Our target is a DUF4124 domain-containing protein from Pseudomonas, and the sequence we use may represent just one domain of it. The site is mostly helical, with small hydrophobic side chains set among glutamines and charged residues.

Here is the target: MRPVCLFLALALGAPFAVQADEVLFYRYVDDKGVTVLDRQGVPPEYVGKGYQVLNQQGRVVQTVAPALTPEQQQRKQAEKAQADANAQLLQRYSSVEDVDKAQARRLAELDALIANVQNNLQALLAQQAGLQGQAAEQERAGKEVAPELLAQLGGLRDEQVRMKADIARYQAARVRVQQDFAADRARVEQLLR

And here is our starting design, a minibinder of 63 residues: MKLSFVEALIIQRFIDFLDDVESILILFELNSDEDFSDVIKKIIKKTSDFKDFLSDIYDNYLR

Here is the predicted structure of the unmutated complex.
């Protein structure tokens, strides 16, 4: 599309000077691909295709670029988003060492949470094993297991499932934190070269 | 389905084993590339399906 806007290279009359307060001419391409030179301006339907403003000597004094296509706008937005992300990263981290320190703090927080739940789970599993032993003894003696003992085992089972789910959630978060910091570390190292 | 307590306990331990295996597979999947990830996801699904089957049997014992 842009090559059509340059058809009038001959209109680049180099020997003439630009005058202040000159009558201006507008050069644009219409919907038939025809270059139009108009003193009154560019019709609104063609402004998005770009145009040139010329003085009386035929010299271009202004070039108005075409509006971006959807693909060009998306590419420009992606480039801006990348630049903004890089700037934010360097605002957070002044060095690769700063990334490593931030990672260490975040992993230590997750490791403390995991250790706390693991300790509580071990205590619960010991209590569960004791009650399971009592229930098995009742059954071996030819008795039905006491309903209250079954209820206690059910409660411990529900808590065990919840604690294991918490540990799994924290472990998955730990893996994602490691991956995210590895990516940030590599990008900070690249950006600071 | 009529289960003794010892039979229900055996099922519960198998459920716990499958849950532990599933948790390990999930962590392994998170650290794997896309091709390996698809294979691991299939194994996770088989493990989860069998765990759910046993869990249904165990939950009916508790009720």
């Amino acid at each position: 599309m842009r090559p059509v806007c340059l058809f009038l290279a001959l209109a680049l009359g180099a020997p003439f000077a630009v005058q202040a307060d000159e009558v201006l001419f507008y050069r644009y391409v219409d919907d038939k691909g025809v270059t139009v030179l108009d003193r009154q301006g560019v019709p609104p339907e063609y402004v998005g295709k770009g145009y040139q403003v010329l003085n009386q000597q035929g010299r271009v004094v202004q070039t108005v670029a075409p509006a971006l296509t959807p693909e060009q706008q998306q590419r420009k937005q992606a480039e801006k988003a990348q630049a903004d992300a890089n700037a934010q990263l360097l605002q957070r981290y002044s060095s690769v060492e700063d990334v490593d320190k931030a990672q260490a703090r975040r992993l230590a927080e997750l490791d403390a949470l995991i250790a706390n739940v693991q300790n509580n789970l071990q205590a619960l599993l010991a209590q569960q094993a004791g009650l399971q032993g009592q229930a098995a003894e009742q059954e071996r003696a030819g008795k039905e297991v006491a309903p209250e003992l079954l209820a206690q085992l059910g409660g411990l089972r529900d808590e065990q499932v919840r604690m294991k789910a918490d540990i799994a959630r924290y472990q998955a978060a730990r893996v994602r934190v490691q991956q995210d910091f590895a990516a940030d570390r590599a990008r900070v190292e690249q950006l600071l070269r | 389905m009529k289960l003794s307590f010892v039979e229900a306990l055996i099922i519960q331990r198998f459920i716990d084993f499958l849950d532990d295996v599933e948790s390990i597979l999930i962590l392994f999947e998170l650290n794997s590339d896309e091709d390996f990830s698809d294979v691991i996801k299939k194994i996770i699904k088989k493990t989860s399906d069998f765990k759910d089957f046993l869990s249904d049997i165990y939950d009916n014992y508790l009720r």

Every structure and every effect on binding here is computed, with nothing measured at the bench. Positions up to 63 refer to the binder, and those above 100 to the target. Each mutant is made from, and compared with, the best design so far, which I call the parent sequence.

We begin with D to Y at position 16, L to F at position 30 and N to H at position 31. Predicted affinity decreases sharply. In the parent, D16 on the first helix forms a salt bridge with the target's R157 and a hydrogen bond with Q160, while L30 rests against A172 and N31 grazes V175 and Q179. The mutant cannot be placed reliably on the target. Tyrosine lacks the charge for that salt bridge, a plausible cause, though the other mutations may contribute.

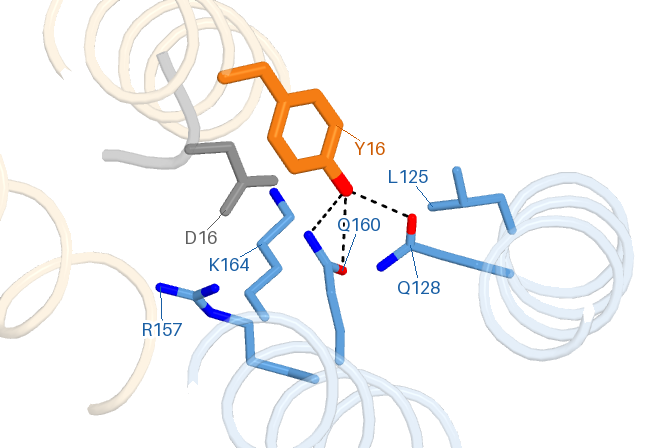
D to Y at position 16, with the old side chain in gray, the new one in orange, and target residues including R157, Q160 and K164 in blue. Each close-up shows one of several predicted models, with close polar atoms joined by dashes; the discussion ignores those that don't recur across predictions.

Next come L to V at position 9, D to E at position 16 and L to I at position 30. Again there is a large decrease in predicted affinity, and no convincing complex emerges. The parent's L9 lies against the target's Q132. These mutations preserve charge and hydrophobicity, so shape may matter: glutamate reaches farther than aspartate, and beta-branched valine and isoleucine suit helices less well than leucine.

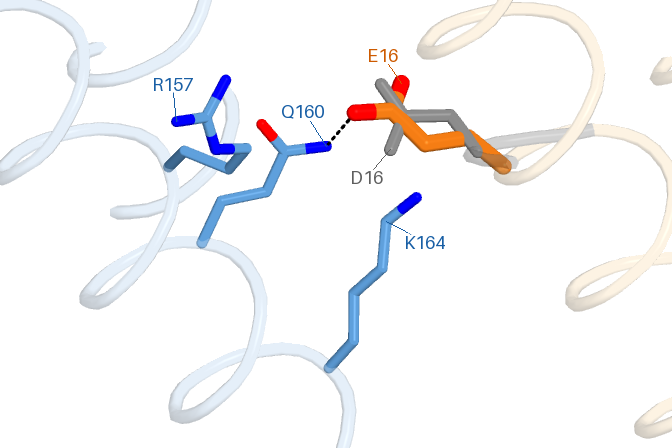
D to E at position 16, with the target's R157, Q160 and K164.

Now take L to K at position 30 alone. Predicted affinity stays about the same. Lysine gives up the contact with A172 but keeps the backbone hydrogen bond to Q179, and the binder's R13 gains a hydrogen bond to Q132. The leucine side chain appears dispensable, but with no gain, we keep the parent sequence.

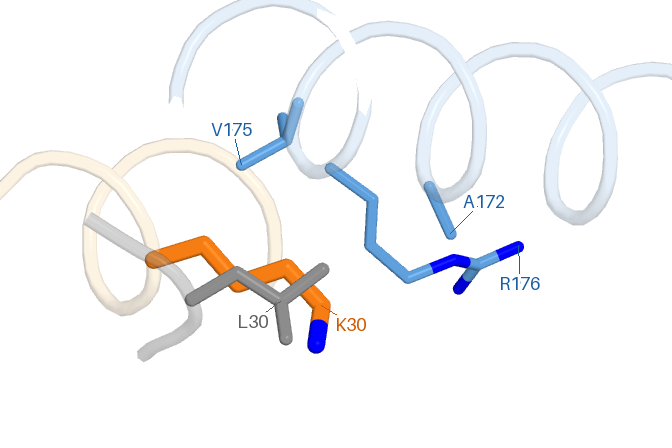
L to K at position 30, beside the target's A172, V175 and R176.

With S to K at position 4, L to Q at position 9 and L to Q at position 30, predicted affinity decreases steeply. The binder's placement becomes uncertain, so we have only the old contacts to read. S4 merely brushes E139, and position 30 has just tolerated a polar residue. That casts suspicion on losing L9's packing against Q132, without proving it.

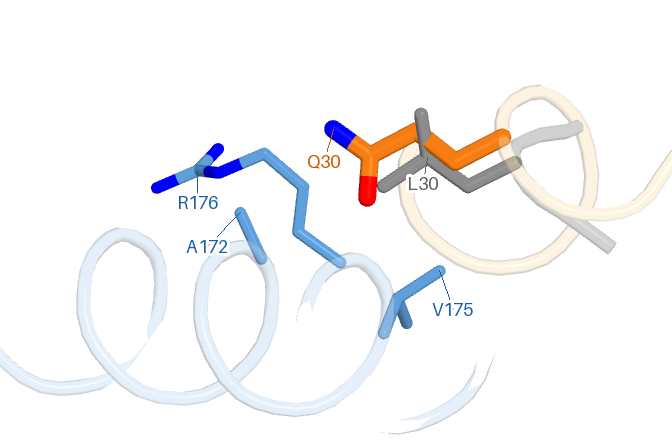
L to Q at position 30, with target residues A172, V175 and R176.

Consider F to Y at position 5, L to A at position 9 and L to E at position 27. Predicted affinity decreases greatly, with no dependable binding arrangement. The parent's F5 nestles among the target's A135, A136, V145, L153 and Q132, a largely nonpolar patch where a hydroxyl may be unwelcome. Alanine also offers Q132 less surface, and glutamate puts a charge where L27 meets Q171.

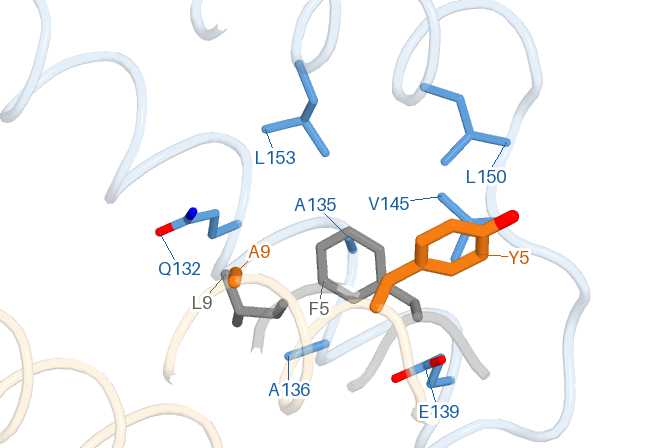
F to Y at position 5 and L to A at position 9, with target residues including Q132, A136, V145 and L153.

What about Q to E at position 12? Predicted affinity is essentially unchanged. Glutamate keeps the hydrogen bond to Q132 and adds packing and a salt bridge with R157, while R13 also bonds to Q132. The cost of taking water away from the charges may offset their attraction. The mutation is not carried forward.

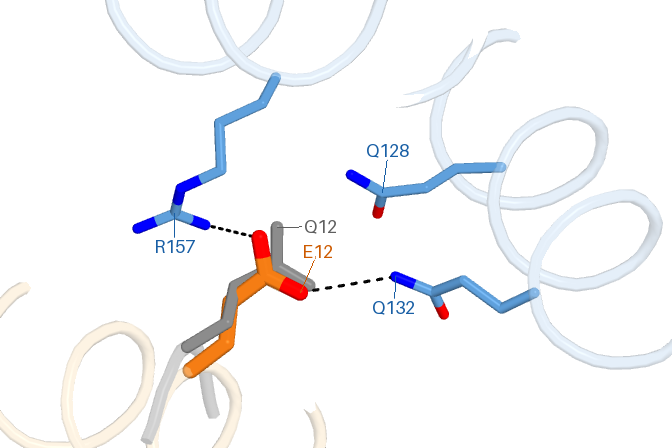
Q to E at position 12, with the target's Q128, Q132 and R157.

The next mutant combines S to T at position 4, F to R at position 5 and L to Y at position 27. A large decrease in predicted affinity follows, and the binder finds no clear seat. Arginine brings a charge to the nonpolar patch around F5, which seems costly, although we cannot separate that from the mutations beside E139 and Q171.

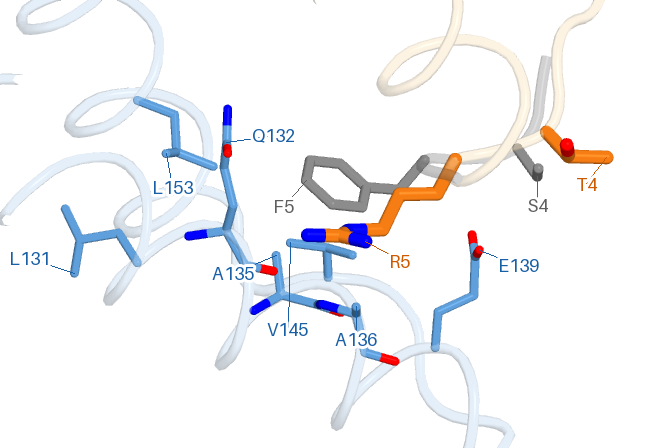
F to R at position 5 and S to T at position 4, overlaid on the parent's pose, with target residues including A135, E139 and L153.

Moving to the second helix, we have S to E at position 37. Predicted affinity increases greatly. Neither side chain makes a lasting contact with the target. Elsewhere, V6 settles against A136 and R13 bonds to Q132, while F5 and Q12 lose their contacts with Q132, and L30 its packing on A172. Those shifts don't clearly explain the gain; glutamate may stabilize the binder's helix. This becomes the parent sequence.

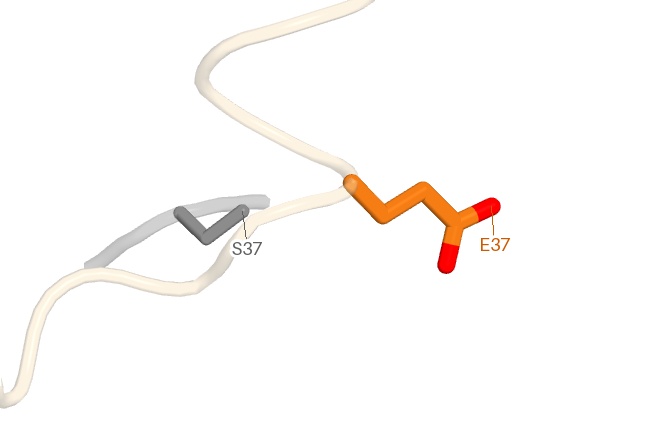
S to E at position 37, with the old binder overlaid on the new pose and no target residue near enough to draw.

On that background we make D to P at position 16, D to N at position 20 and L to T at position 27. Predicted affinity decreases drastically, leaving no trustworthy complex. The charges that pair with the target's R157 and K164 are gone, as is the leucine against Q171. Proline may also distort the first helix.

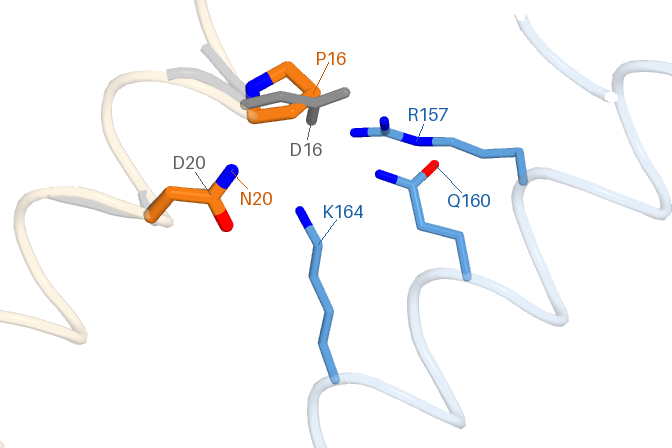
D to P at position 16 and D to N at position 20, overlaid on the parent's pose near the target's R157, Q160 and K164.

Now we combine R to Q at position 13, N to D at position 31, D to N at position 52 and D to H at position 56. Here predicted affinity increases. In the binder's loop, D31 keeps the hydrogen bond that N31 makes to Q178, adds a salt bridge with R174 and leans on V175. Nearby D33 now engages R174 and Q178 too. Meanwhile, position 13 loses its hydrogen bond to Q132, and positions 52 and 56 stay off the interface. An acidic loop meeting an arginine is an appealing explanation, though no mutant isolates it. All four mutations enter the parent sequence.

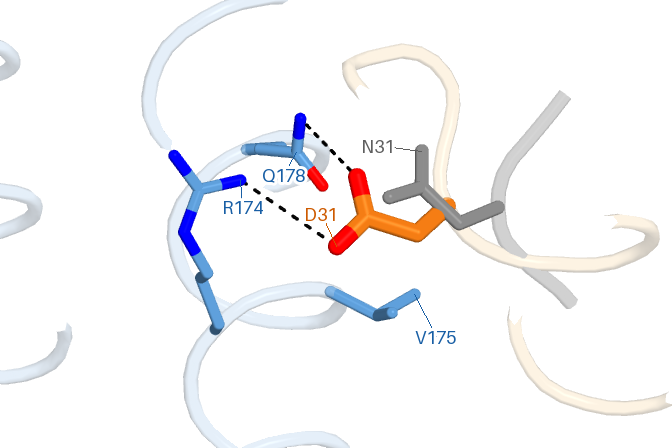
N to D at position 31, with the target's R174, V175 and Q178.

Then come Q to E at position 12, D to A at position 16 and Y to H at position 61. Predicted affinity decreases sharply, and the binding geometry is unresolved. In this parent, Q12 lies against R157, and Y61 on the second helix covers A136, E137 and R140, hydrogen bonding to E137. Glutamate at position 12 is neutral in the starting design, so the likelier costs are losing D16's bonds to R157 and Q160, shrinking the ring at position 61, or both.

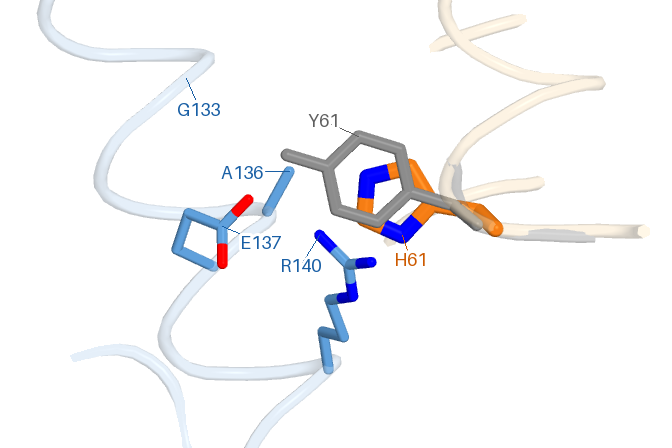
Y to H at position 61, overlaid on the parent's pose, with the target's G133, A136, E137 and R140.

Another mutant carries D to E at position 19, I to V at position 43 and I to M at position 57. The result is an increase in predicted affinity. None of these positions touches the target consistently, before or after, so the contacts offer no explanation. An effect on the binder's own fold is possible. We carry all three forward.

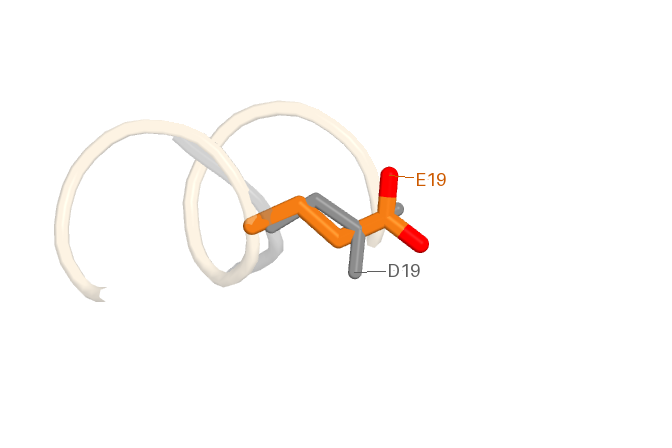
D to E at position 19, with no target residue within drawing range.

Take Q to K at position 12 by itself. Predicted affinity decreases by a wide margin. Glutamine's contact with R157 disappears, lysine finds no steady partner, and D33 loses its packing against R174. Repulsion between lysine and R157 is a reasonable inference, consistent with glutamate being tolerated here earlier.

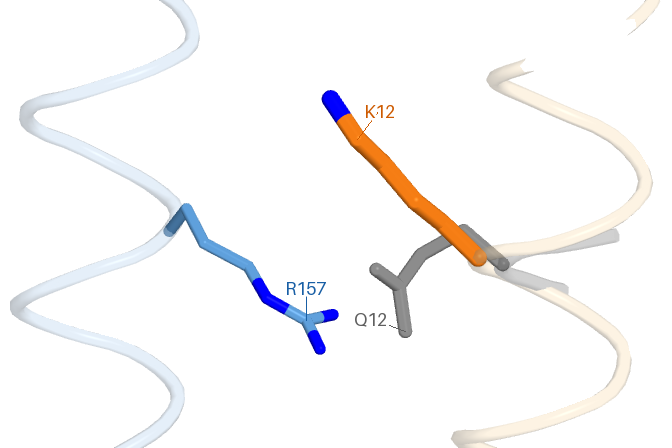
Q to K at position 12, beside the target's R157.

With F to Y at position 28, L to K at position 30, M to Q at position 57 and R to K at position 63, predicted affinity decreases. Position 30 only skims V175 either way, and the others make no sustained target contact. Yet Y61 loses its hold on A136 and E137, while N60 gains packing against R140. Perhaps glutamine at position 57, a turn from Y61, shifts that end of the helix.

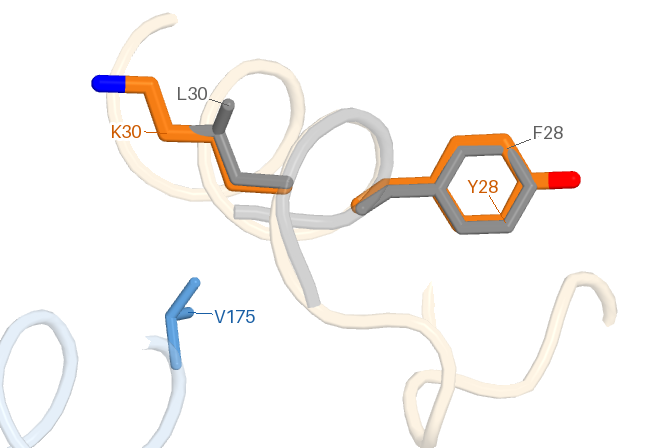
L to K at position 30 and F to Y at position 28, with the target's V175.

Next are S to R at position 4, Q to F at position 12, L to N at position 27 and D to P at position 33. Together they decrease predicted affinity. R4 makes fuller contact with E139 than serine does, and N27 still meets Q171. But F12 lets go of R157, and P33 forfeits the salt bridge to R174 and the hydrogen bond to Q178. Those losses plausibly outweigh the added contact.

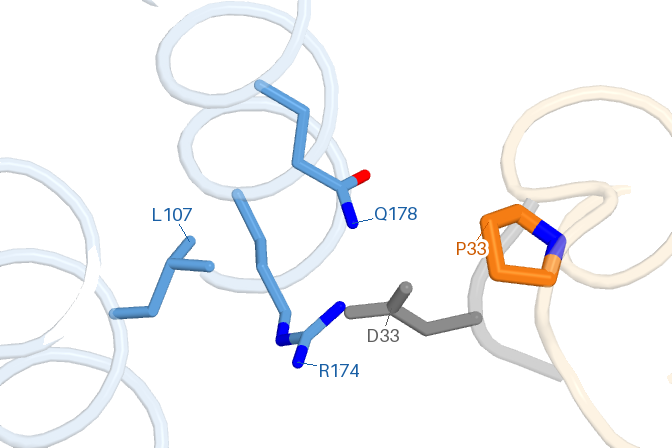
D to P at position 33, with target residues L107, R174 and Q178.

Suppose we make F to W at position 5, Q to Y at position 12, L to Q at position 27 and D to I at position 33. The decrease in predicted affinity is large, and no reliable placement remains. Tryptophan may be too bulky for the patch that holds phenylalanine, and isoleucine cannot pair with R174's charge. The side chains facing R157 and Q171 change too, so the cause stays open.

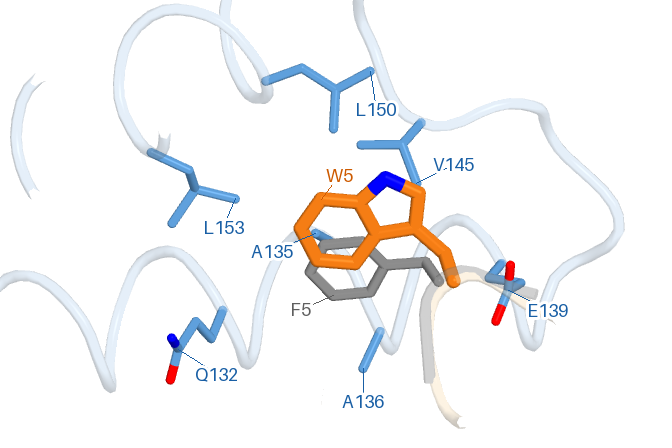
F to W at position 5, overlaid on the parent's pose, with target residues including A136, V145, L150 and L153.

Now consider F to N at position 5, L to G at position 9 and L to Q at position 30. Predicted affinity decreases steeply. N5 keeps the backbone hydrogen bond to E139 and touches V145 and L150, but loses Q132, A135, A136 and L153. G9 hardly reaches Q132, and Q30 leaves V175. Although V6 and Q13 gain contacts, the distant acidic loop loosens its grip on R174 and Q178. Reduced hydrophobic packing at one end may unsettle the whole interface.

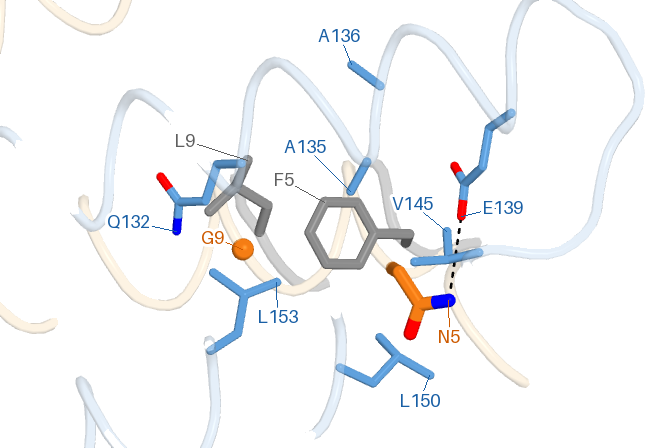
F to N at position 5 and L to G at position 9, with target residues including Q132, E139, V145 and L150.

The best design overall is therefore the current parent sequence, with predicted affinity far above the start and a confidently modelled interface. It differs from the start by Q13, E19, D31, E37, V43, N52, H56 and M57.

Its sequence is: MKLSFVEALIIQQFIDFLEDVESILILFELDSDEDFEDVIKKVIKKTSDFKNFLSHMYDNYLR

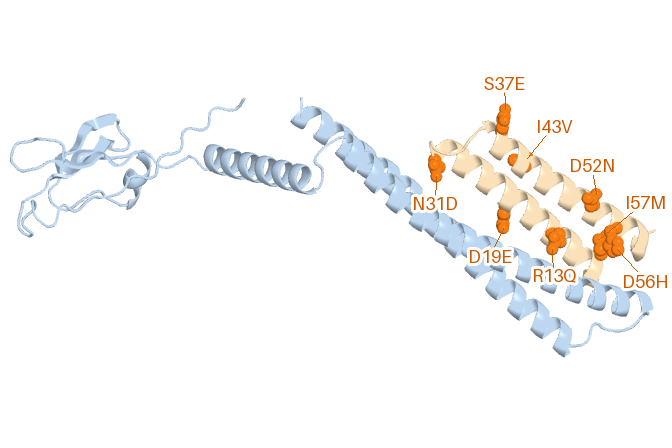
The whole final complex, with the target in pale blue, the binder in pale orange, and side chains that differ from the start as orange spheres.

So what does this target want? The predictions favor phenylalanine at binder position 5, seated among the target's A135, A136, V145, L150 and L153, with V6 and L9 packing alongside and backbone hydrogen bonds to E139. They favor acids facing the target's basic residues: D16 at R157, D20 at K164, and D31 and D33 at R174. Leucine at position 27 meets Q171, and tyrosine at position 61 covers A136, E137 and R140, next to N60's backbone hydrogen bond. Most of these preferences rest on combined mutations, so their individual weights are uncertain. Positions off the interface matter too, as glutamate at position 37 shows.

The predictions argue against lysine at position 12 and, more tentatively, against a polar, charged or larger residue at position 5, trimming L9, or replacing the interface aspartates, whether with proline or another uncharged residue.